# Mutating a nanobody against a SUF system NifU family protein

Our target is a bacterial SUF system NifU family Fe-S cluster assembly protein.

Here is its sequence: MSDELYRATILEYNREPRNFRTLENATHVAHGLNPLCGDDYHVYLRVEDGVVQEASFDGHGCAISKASASMMTLELKGKTIAEAKALFARFHGMLTEKADLSDDLGRLNVFSGVWKYPERVKCASLAWHAMDSALQGKETASTE

And here is our starting nanobody, numbered sequentially along the chain: EVQLVESGGGLVQAGGSLRLSCVASGIDVSDSFLAWYRQPPGNERDWVATIDPNGTYYADSVKGRFTVSRDNAKNTLYLQMNSLEPEDTATYYCWDELDFIWGQGTLVTVSS

Here is the predicted structure of the unmutated complex.
Amino acid sequence: MSDELYRATILEYNREPRNFRTLENATHVAHGLNPLCGDDYHVYLRVEDGVVQEASFDGHGCAISKASASMMTLELKGKTIAEAKALFARFHGMLTEKADLSDDLGRLNVFSGVWKYPERVKCASLAWHAMDSALQGKETASTE
Amino acid sequence: EVQLVESGGGLVQAGGSLRLSCVASGIDVSDSFLAWYRQPPGNERDWVATIDPNGTYYADSVKGRFTVSRDNAKNTLYLQMNSLEPEDTATYYCWDELDFIWGQGTLVTVSS
């Protein structure tokens, strides 16, 4: 049942990626690489007064990473830097350990089974690591 | 059950061409996220090419020489490999991203 929703979500965001474009007025940019899967994304943020006004990404990669990146860009809009980092910490926690579903994660809960598969964790988290690096002023992120 | 079966590997001289096939069952190639990987002897698996709804993508080492495509009627993914080099010697695998399923591989040997 959760596998069916997971698959449908991955398909949706690969057929219609969200914010899948460059962002000319980006204030923060980082490059995300996952050598195991050939994932190669840039994440773009426009941050004004400590709030993420726009988030986008471009590049290529596996279906899981593209879906996660799409959902990330939707979730980041309107969040402060602190809120964005807190959301990433909660999401990453779910990806790496068996956990109960969280209302705070909303649709991101479809990734709750990913902790069983380390390669999926890397794919699912890549764009989020790039987002975190961009906020720190780093140019490149990779999944551990 | 999802199964992927690769074929088309063999011995070829440098500069030659081969076309690999990956026949799928249990999924539709038209609605799947499939990729080609390769594992050179004694080395780790490397990504080669991906086909998804947004297009086709290639590793830098094969760009311009390899082409991924699919035939929906035969439920088959292809990898056309041209201008082969000895460094292309590897076992080539078809990969299903959503089901986390590998094929069993087909060996390609490129001799000088």

Every structure and outcome we discuss comes from prediction, not measurement.

## Glu97→Gln

We change the binder by Glu97→Gln, in CDR3, and what follows is a predicted gain in binding. The glutamate rests against target Cys62 and Ala63 and hydrogen-bonds to the Ala63 backbone. Glutamine, similar in shape but neutral, keeps that bond and the Cys62 contact. It adds nothing new, so the contacts don't explain the gain. This design becomes our incumbent, the best so far and the one we build on.

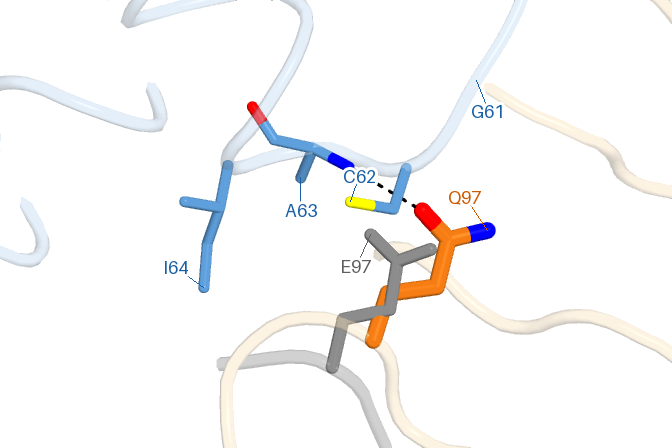
Glu97→Gln, with the old side chain gray, the new one orange, and target Gly61, Cys62, Ala63 and Ile64 blue. These views use one predicted model apiece and draw its polar contacts as dashes; the discussion ignores those that don't recur across predictions.

## Gln97→Arg, Asp99→Glu and Phe100→Val

Relative to the incumbent, Gln97→Arg, Asp99→Glu and Phe100→Val together are predicted to strongly disfavor complex formation. In the incumbent's CDR3, Gln97 bonds to target Ala63, Asp99 forms a salt bridge with target Arg7, and Phe100 lies against target Ile64, Glu119 and Arg120. The mutant cannot be placed reliably on the target, and we can't single out a culprit. We keep none of the three.

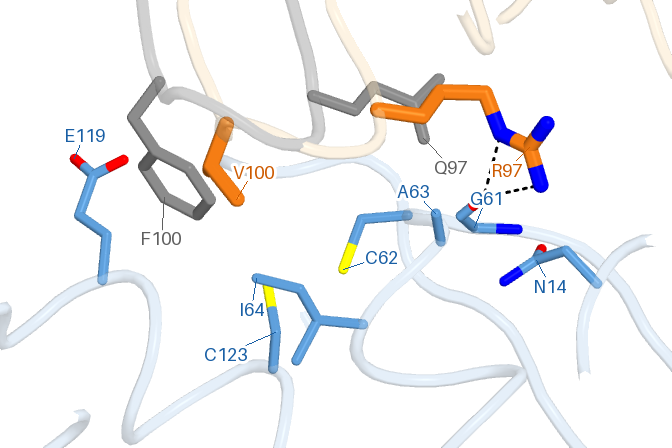
Gln97→Arg and Phe100→Val, shown with target residues including Cys62, Ala63, Ile64 and Glu119.

## Phe100→Tyr

Against the target, the Phe100→Tyr design is predicted to perform on par with the incumbent. Either ring meets target Ile64, Glu119 and Arg120, so the added hydroxyl appears tolerated without contributing much. Phe100 stays.

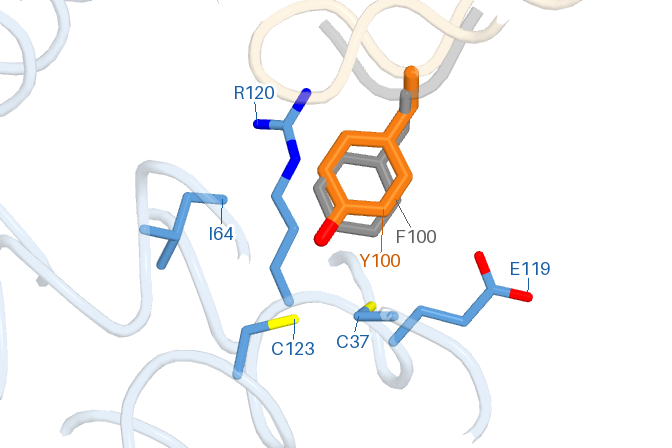
Phe100→Tyr, shown with target Cys37, Ile64, Glu119, Arg120 and Cys123.

## Asn54→Gln

For Asn54→Gln, in CDR2, computed affinity is higher than the incumbent's. Asparagine touches target Pro17 and hydrogen-bonds to target Lys66. Glutamine does both, and also reaches target Phe20 and bonds to the backbone of target Asn14. One extra methylene plausibly brings the same amide within reach of more partners. We carry Gln54 forward.

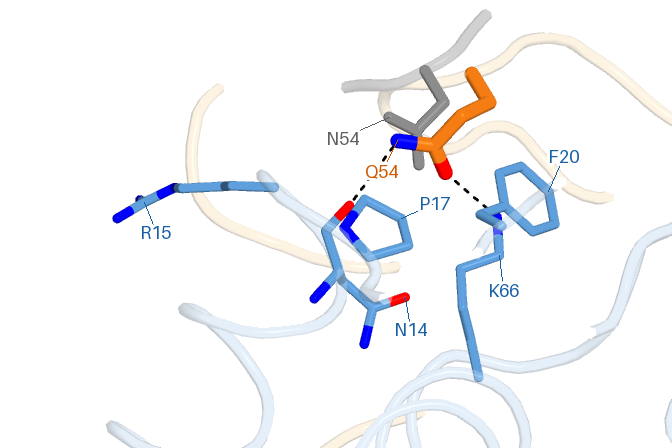
Asn54→Gln, shown with target Asn14, Arg15, Pro17, Phe20 and Lys66.

## Leu98→His

With Leu98→His, predicted affinity goes down sharply. This CDR3 leucine nestles against Tyr6, Arg7 and Ile10 on a target helix, whereas histidine meets target Ile10 and Leu11. A flat, polar ring is probably a poor substitute for a branched hydrocarbon here. We keep Leu98.

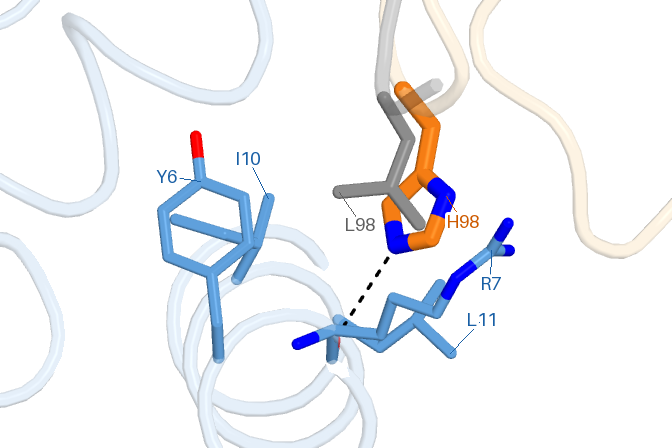
Leu98→His, shown with target Tyr6, Arg7, Ile10 and Leu11.

## Pro53→Phe

We change the binder by Pro53→Phe, in CDR2, and modelled binding is enhanced. Proline only grazes target Asn14 and Arg15. Phenylalanine lies against both and extends to target Leu11, so it likely covers helix surface that the small proline leaves exposed. Phe53 joins Gln54 and Gln97 in the incumbent.

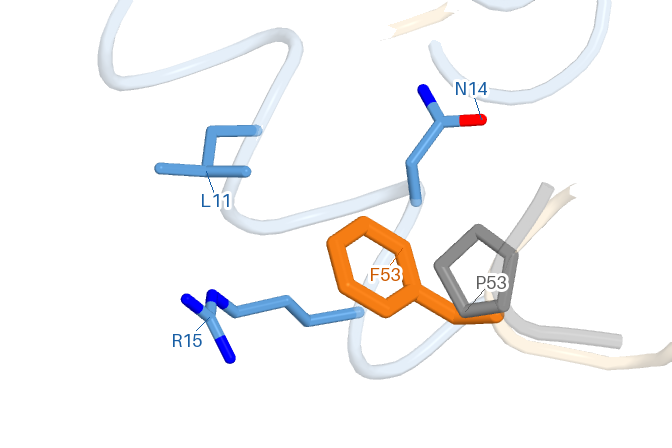
Pro53→Phe, shown with target Leu11, Asn14 and Arg15.

## Phe100→Lys

Relative to the incumbent, Phe100→Lys is expected to disfavor complex formation. The ring contacts target Glu119 and Arg120, while lysine retains only Glu119. You might expect a salt bridge with that glutamate, but none appears. Perhaps a positive charge sits poorly near target Arg120, or the ring's broad face is missed. Phe100 remains.

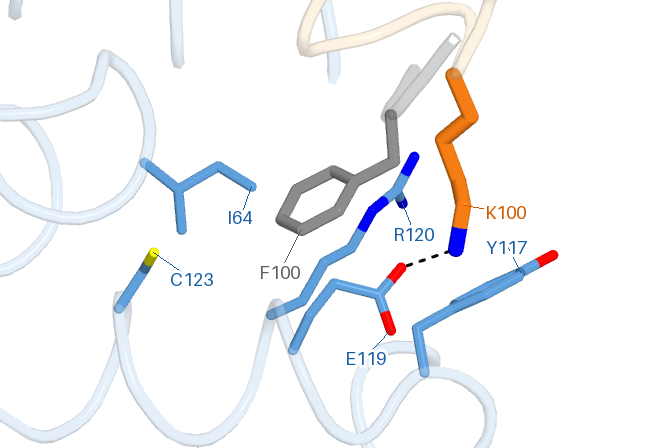
Phe100→Lys, shown with target Ile64, Tyr117, Glu119, Arg120 and Cys123.

## Phe33→Gln, Phe53→Trp and Leu98→Asp

The design combining Phe33→Gln, Phe53→Trp and Leu98→Asp performs worse than the incumbent in the prediction. Binder Phe33, in CDR1, covers target Ile10, Leu11, Asn14 and Ala63; glutamine instead hydrogen-bonds to target Asn14 and Lys66 and touches Cys62. Binder Trp53 keeps target Asn14 and Arg15 but loses Leu11. Binder Asp98 gives up leucine's packing against target Tyr6, Arg7, Ile10 and Ile64, while adding hydrogen bonds to Tyr6 and Ala63.

The whole nanobody also shifts, and its Asp99 loses the salt bridge to target Arg7. The new polar contacts apparently don't repay what is lost, though we can't divide the blame among the mutations. The incumbent stands.

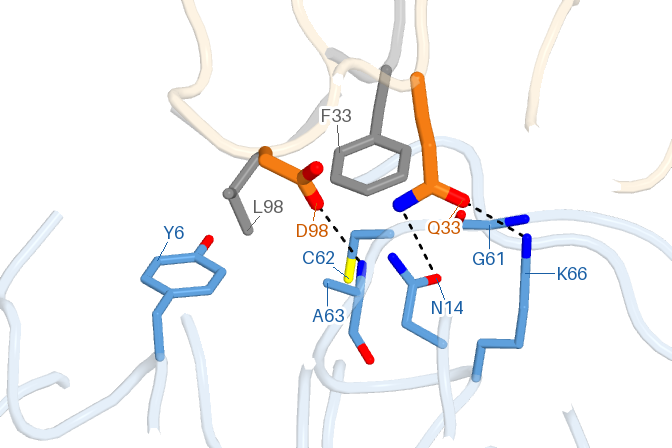
Leu98→Asp and Phe33→Gln, with the old binder laid onto the new pose, beside target Tyr6, Asn14, Gly61, Cys62, Ala63 and Lys66.

## Phe33→Asp

For Phe33→Asp, predicted affinity is far lower than the incumbent's. Where the ring spans target Ile10, Leu11, Asn14 and Ala63, aspartate reaches only Ala63, bonding to its backbone. Binder Phe53 also loses target Leu11, and binder Gln97 loses its own bond to Ala63. This partly greasy patch seems to prefer a large nonpolar group to a short, charged one. We retain Phe33.

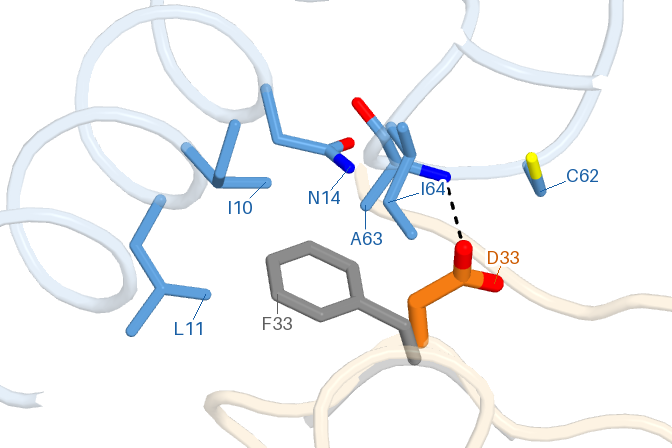
Phe33→Asp, shown with target residues including Ile10, Leu11, Asn14 and Ala63.

## Asp52→Tyr, Tyr57→Ser and Asp99→Asn

With Asp52→Tyr, Tyr57→Ser and Asp99→Asn, predicted affinity falls steeply. In CDR2, position 52 trades its salt bridge to target Lys66 for contact with target His60 and Gly61, including a bond to the Gly61 backbone. Binder Ser57 still touches His60, as the tyrosine does. Binder Asn99 merely brushes target Arg7 and Arg120, so a second salt bridge is gone. Losing both charge pairs is a plausible cause, but no mutation is isolated. We discard all three.

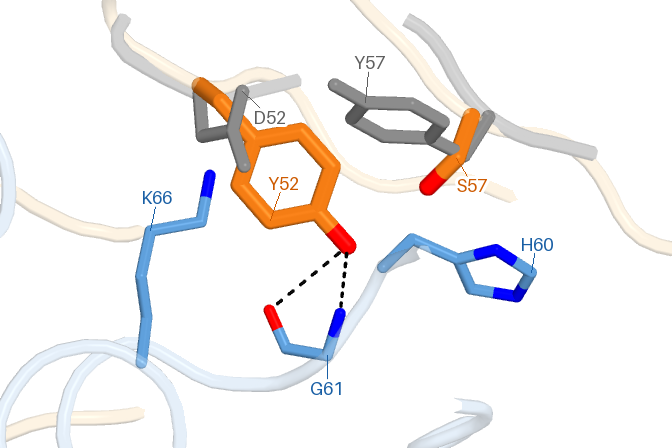
Asp52→Tyr and Tyr57→Ser, shown with target His60, Gly61 and Lys66.

## Tyr57→Gly

We change the binder by Tyr57→Gly, and the predicted result is impaired binding. Tyrosine leans on His60 in a target loop, while glycine makes no lasting contact. Elsewhere, binder Trp95 picks up target Cys37, and binder Phe33 loses target Ile10. The missing ring probably matters, and glycine may also loosen the backbone. Tyr57 stays.

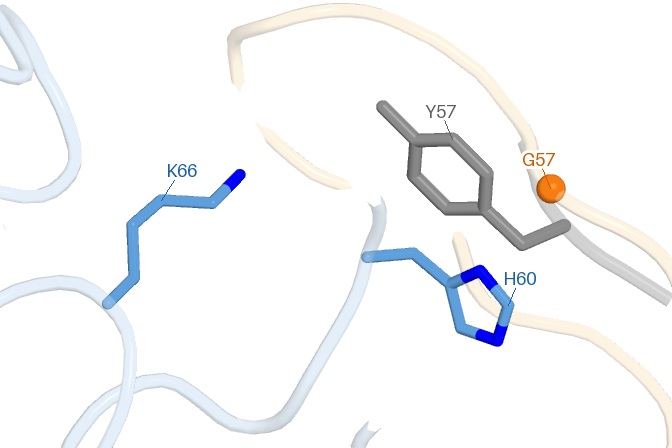
Tyr57→Gly, shown with target His60 and Lys66.

## Phe53→Thr

Relative to the incumbent, Phe53→Thr is computed to disfavor the complex by a wide margin. Threonine gains a hydrogen bond to the backbone of target Asn14 but surrenders the ring's packing across Leu11, Asn14 and Arg15. As with proline, a small side chain seems to cover too little of this helix. We keep Phe53.

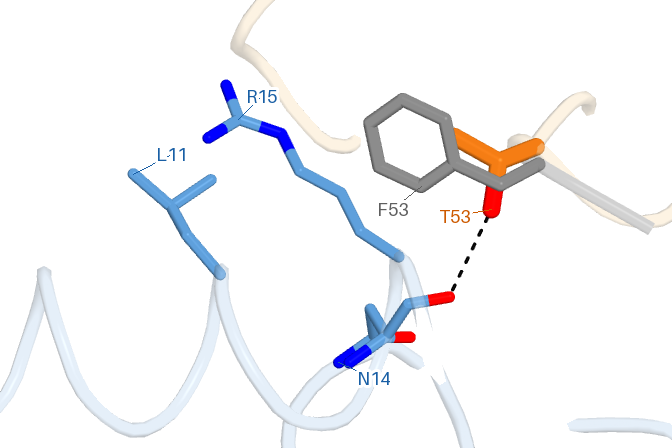
Phe53→Thr, shown with target Leu11, Asn14 and Arg15.

## Asp99→Glu

Against the target, the Asp99→Glu design is predicted to do about as well as the incumbent. Both acids form the salt bridge with target Arg7, suggesting that their length matters little. It also hints that this mutation alone doesn't account for the earlier triple mutant in CDR3. Asp99 remains.

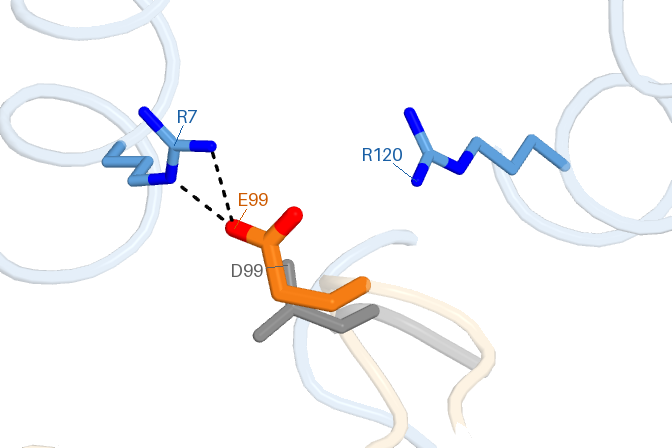
Asp99→Glu, shown with target Arg7 and Arg120.

## Leu98→Met

For Leu98→Met, expected affinity is similar to the incumbent's. Methionine keeps target Arg7 and Ile10, along with the bond from its own backbone to target Arg120, though it loses Tyr6 and Ile64. Unlike histidine, a flexible nonpolar chain appears to be an adequate stand-in. We stay with Leu98.

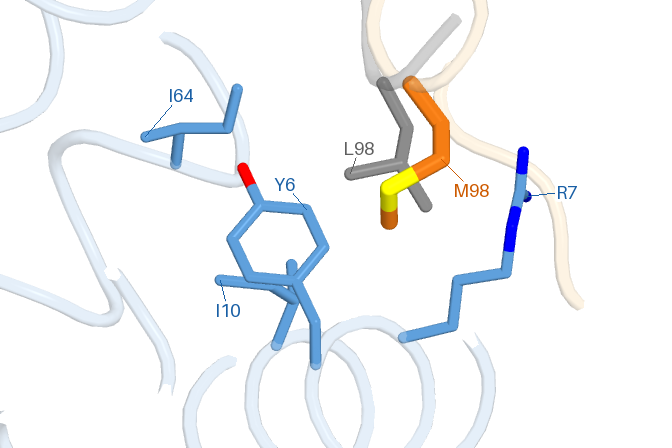
Leu98→Met, shown with target Tyr6, Arg7, Ile10 and Ile64.

## Tyr57→Asp

With Tyr57→Asp, predicted affinity drops a long way. Aspartate still touches target His60 and even hydrogen-bonds to it, so the contacts alone don't explain the drop. Taken with the glycine result, it suggests that the ring is valuable, and stripping water from a carboxylate may add a further cost. Tyr57 is retained.

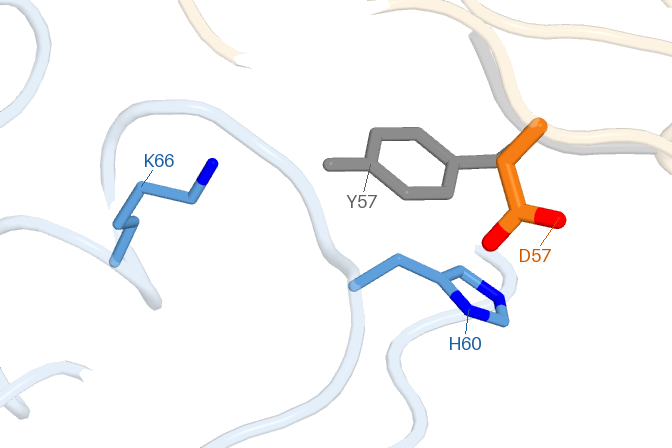
Tyr57→Asp, shown with target His60 and Lys66.

## Asp31→Ser, Asp52→Glu and Gln97→Glu

We change the binder by Asp31→Ser, Asp52→Glu and Gln97→Glu, and predicted binding improves. In CDR1, Asp31 touches target Leu11 and forms a salt bridge with Arg15, whereas serine hardly reaches either. Binder Glu52 preserves the bridge to target Lys66 with a longer arm. Binder Glu97 keeps glutamine's contacts, adds packing against target Ala63 and Ile64, and bonds to the Ile64 backbone. Meanwhile, binder Tyr57 gains target Gly38 and Gly61, and binder Phe100 loses target Arg120.

Notice that this reverses our first mutation. A carboxylate can suit the exposed backbone amides at the start of a helix, yet glutamine is preferred in the starting design. The preference may depend on the surroundings, or the other two mutations may supply the gain. All three enter the incumbent.

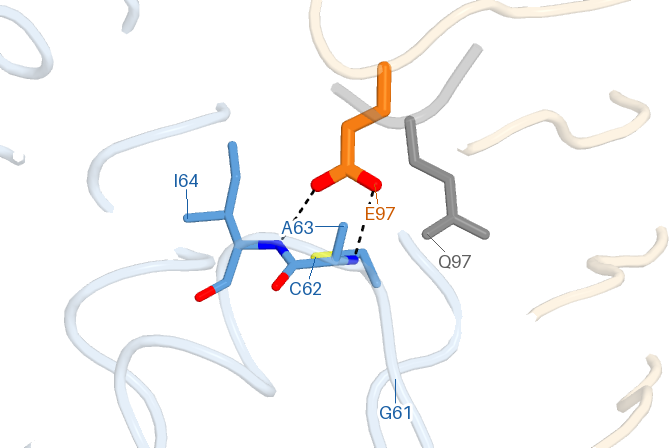
Gln97→Glu, shown with target Gly61, Cys62, Ala63 and Ile64.

## Phe53→Tyr, Tyr57→Phe and Leu98→Val

Relative to the incumbent, Phe53→Tyr, Tyr57→Phe and Leu98→Val are predicted to heavily disfavor complex formation. Binder Tyr53 keeps the same helix partners. Binder Phe57, lacking the hydroxyl, loses the bonds to the backbones of target Gly61 and Cys62 and touches only His60. Binder Val98 meets target Tyr6, Arg7 and Ile10 but loses Ile64 and the bond to Arg120, and binder Glu97 also lets go of Ile64. These conservative-looking mutations seem jointly to undo several hydrogen bonds, and we adopt none of them.

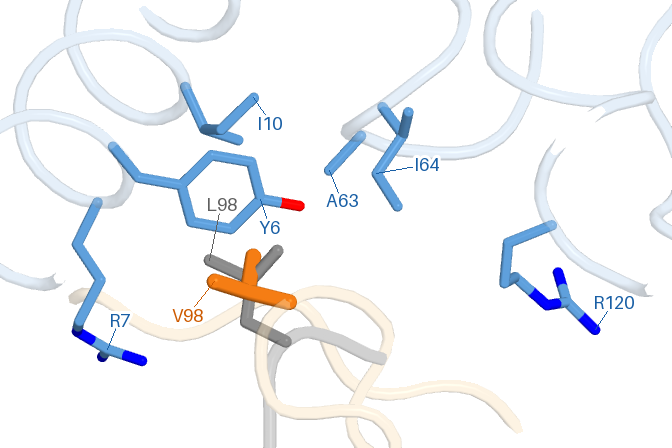
Leu98→Val, shown with target Tyr6, Arg7, Ile10, Ala63, Ile64 and Arg120.

## Asp31→Ser, Asp52→Glu, Pro53→Phe and Asn54→Gln together

Our best design overall carries these four mutations, with position 97 back at glutamate. Its interface is confidently modelled, and it is predicted to bind far better than the starting nanobody.

Here is its sequence: EVQLVESGGGLVQAGGSLRLSCVASGIDVSSSFLAWYRQPPGNERDWVATIEFQGTYYADSVKGRFTVSRDNAKNTLYLQMNSLEPEDTATYYCWDELDFIWGQGTLVTVSS

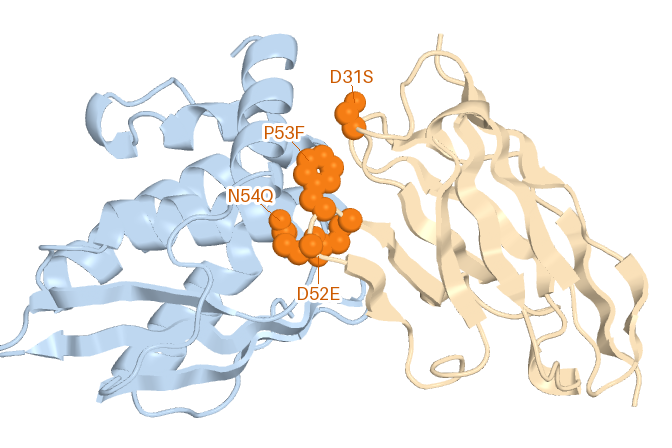
The final complex, with the target pale blue, the binder pale orange, and the side chains that differ from the start as orange spheres.

So what does this target want? Along its helix from Tyr6 to Arg15, the predictions favor nonpolar bulk: phenylalanine at binder positions 33 and 53, and leucine or methionine at 98. They favor glutamine at 54, reaching target Asn14 and Phe20, tyrosine at 57 against the target's His60 loop, and an aromatic ring over lysine at 100.

The favored designs also keep acids at 52 and 99, paired with target Lys66 and Arg7, and glutamate or glutamine at 97, bonded to the target Ala63 backbone. Binder framework residues Tyr37 and Trp47 meet target Leu36 through Gly38, though we have no mutations to judge them by.

The predictions argue against replacing the rings at 33, 53 or 57 with small side chains, putting histidine at 98 and, more tentatively, removing both acids at 52 and 99. On this surface, a new hydrogen bond seldom seems to make up for lost packing.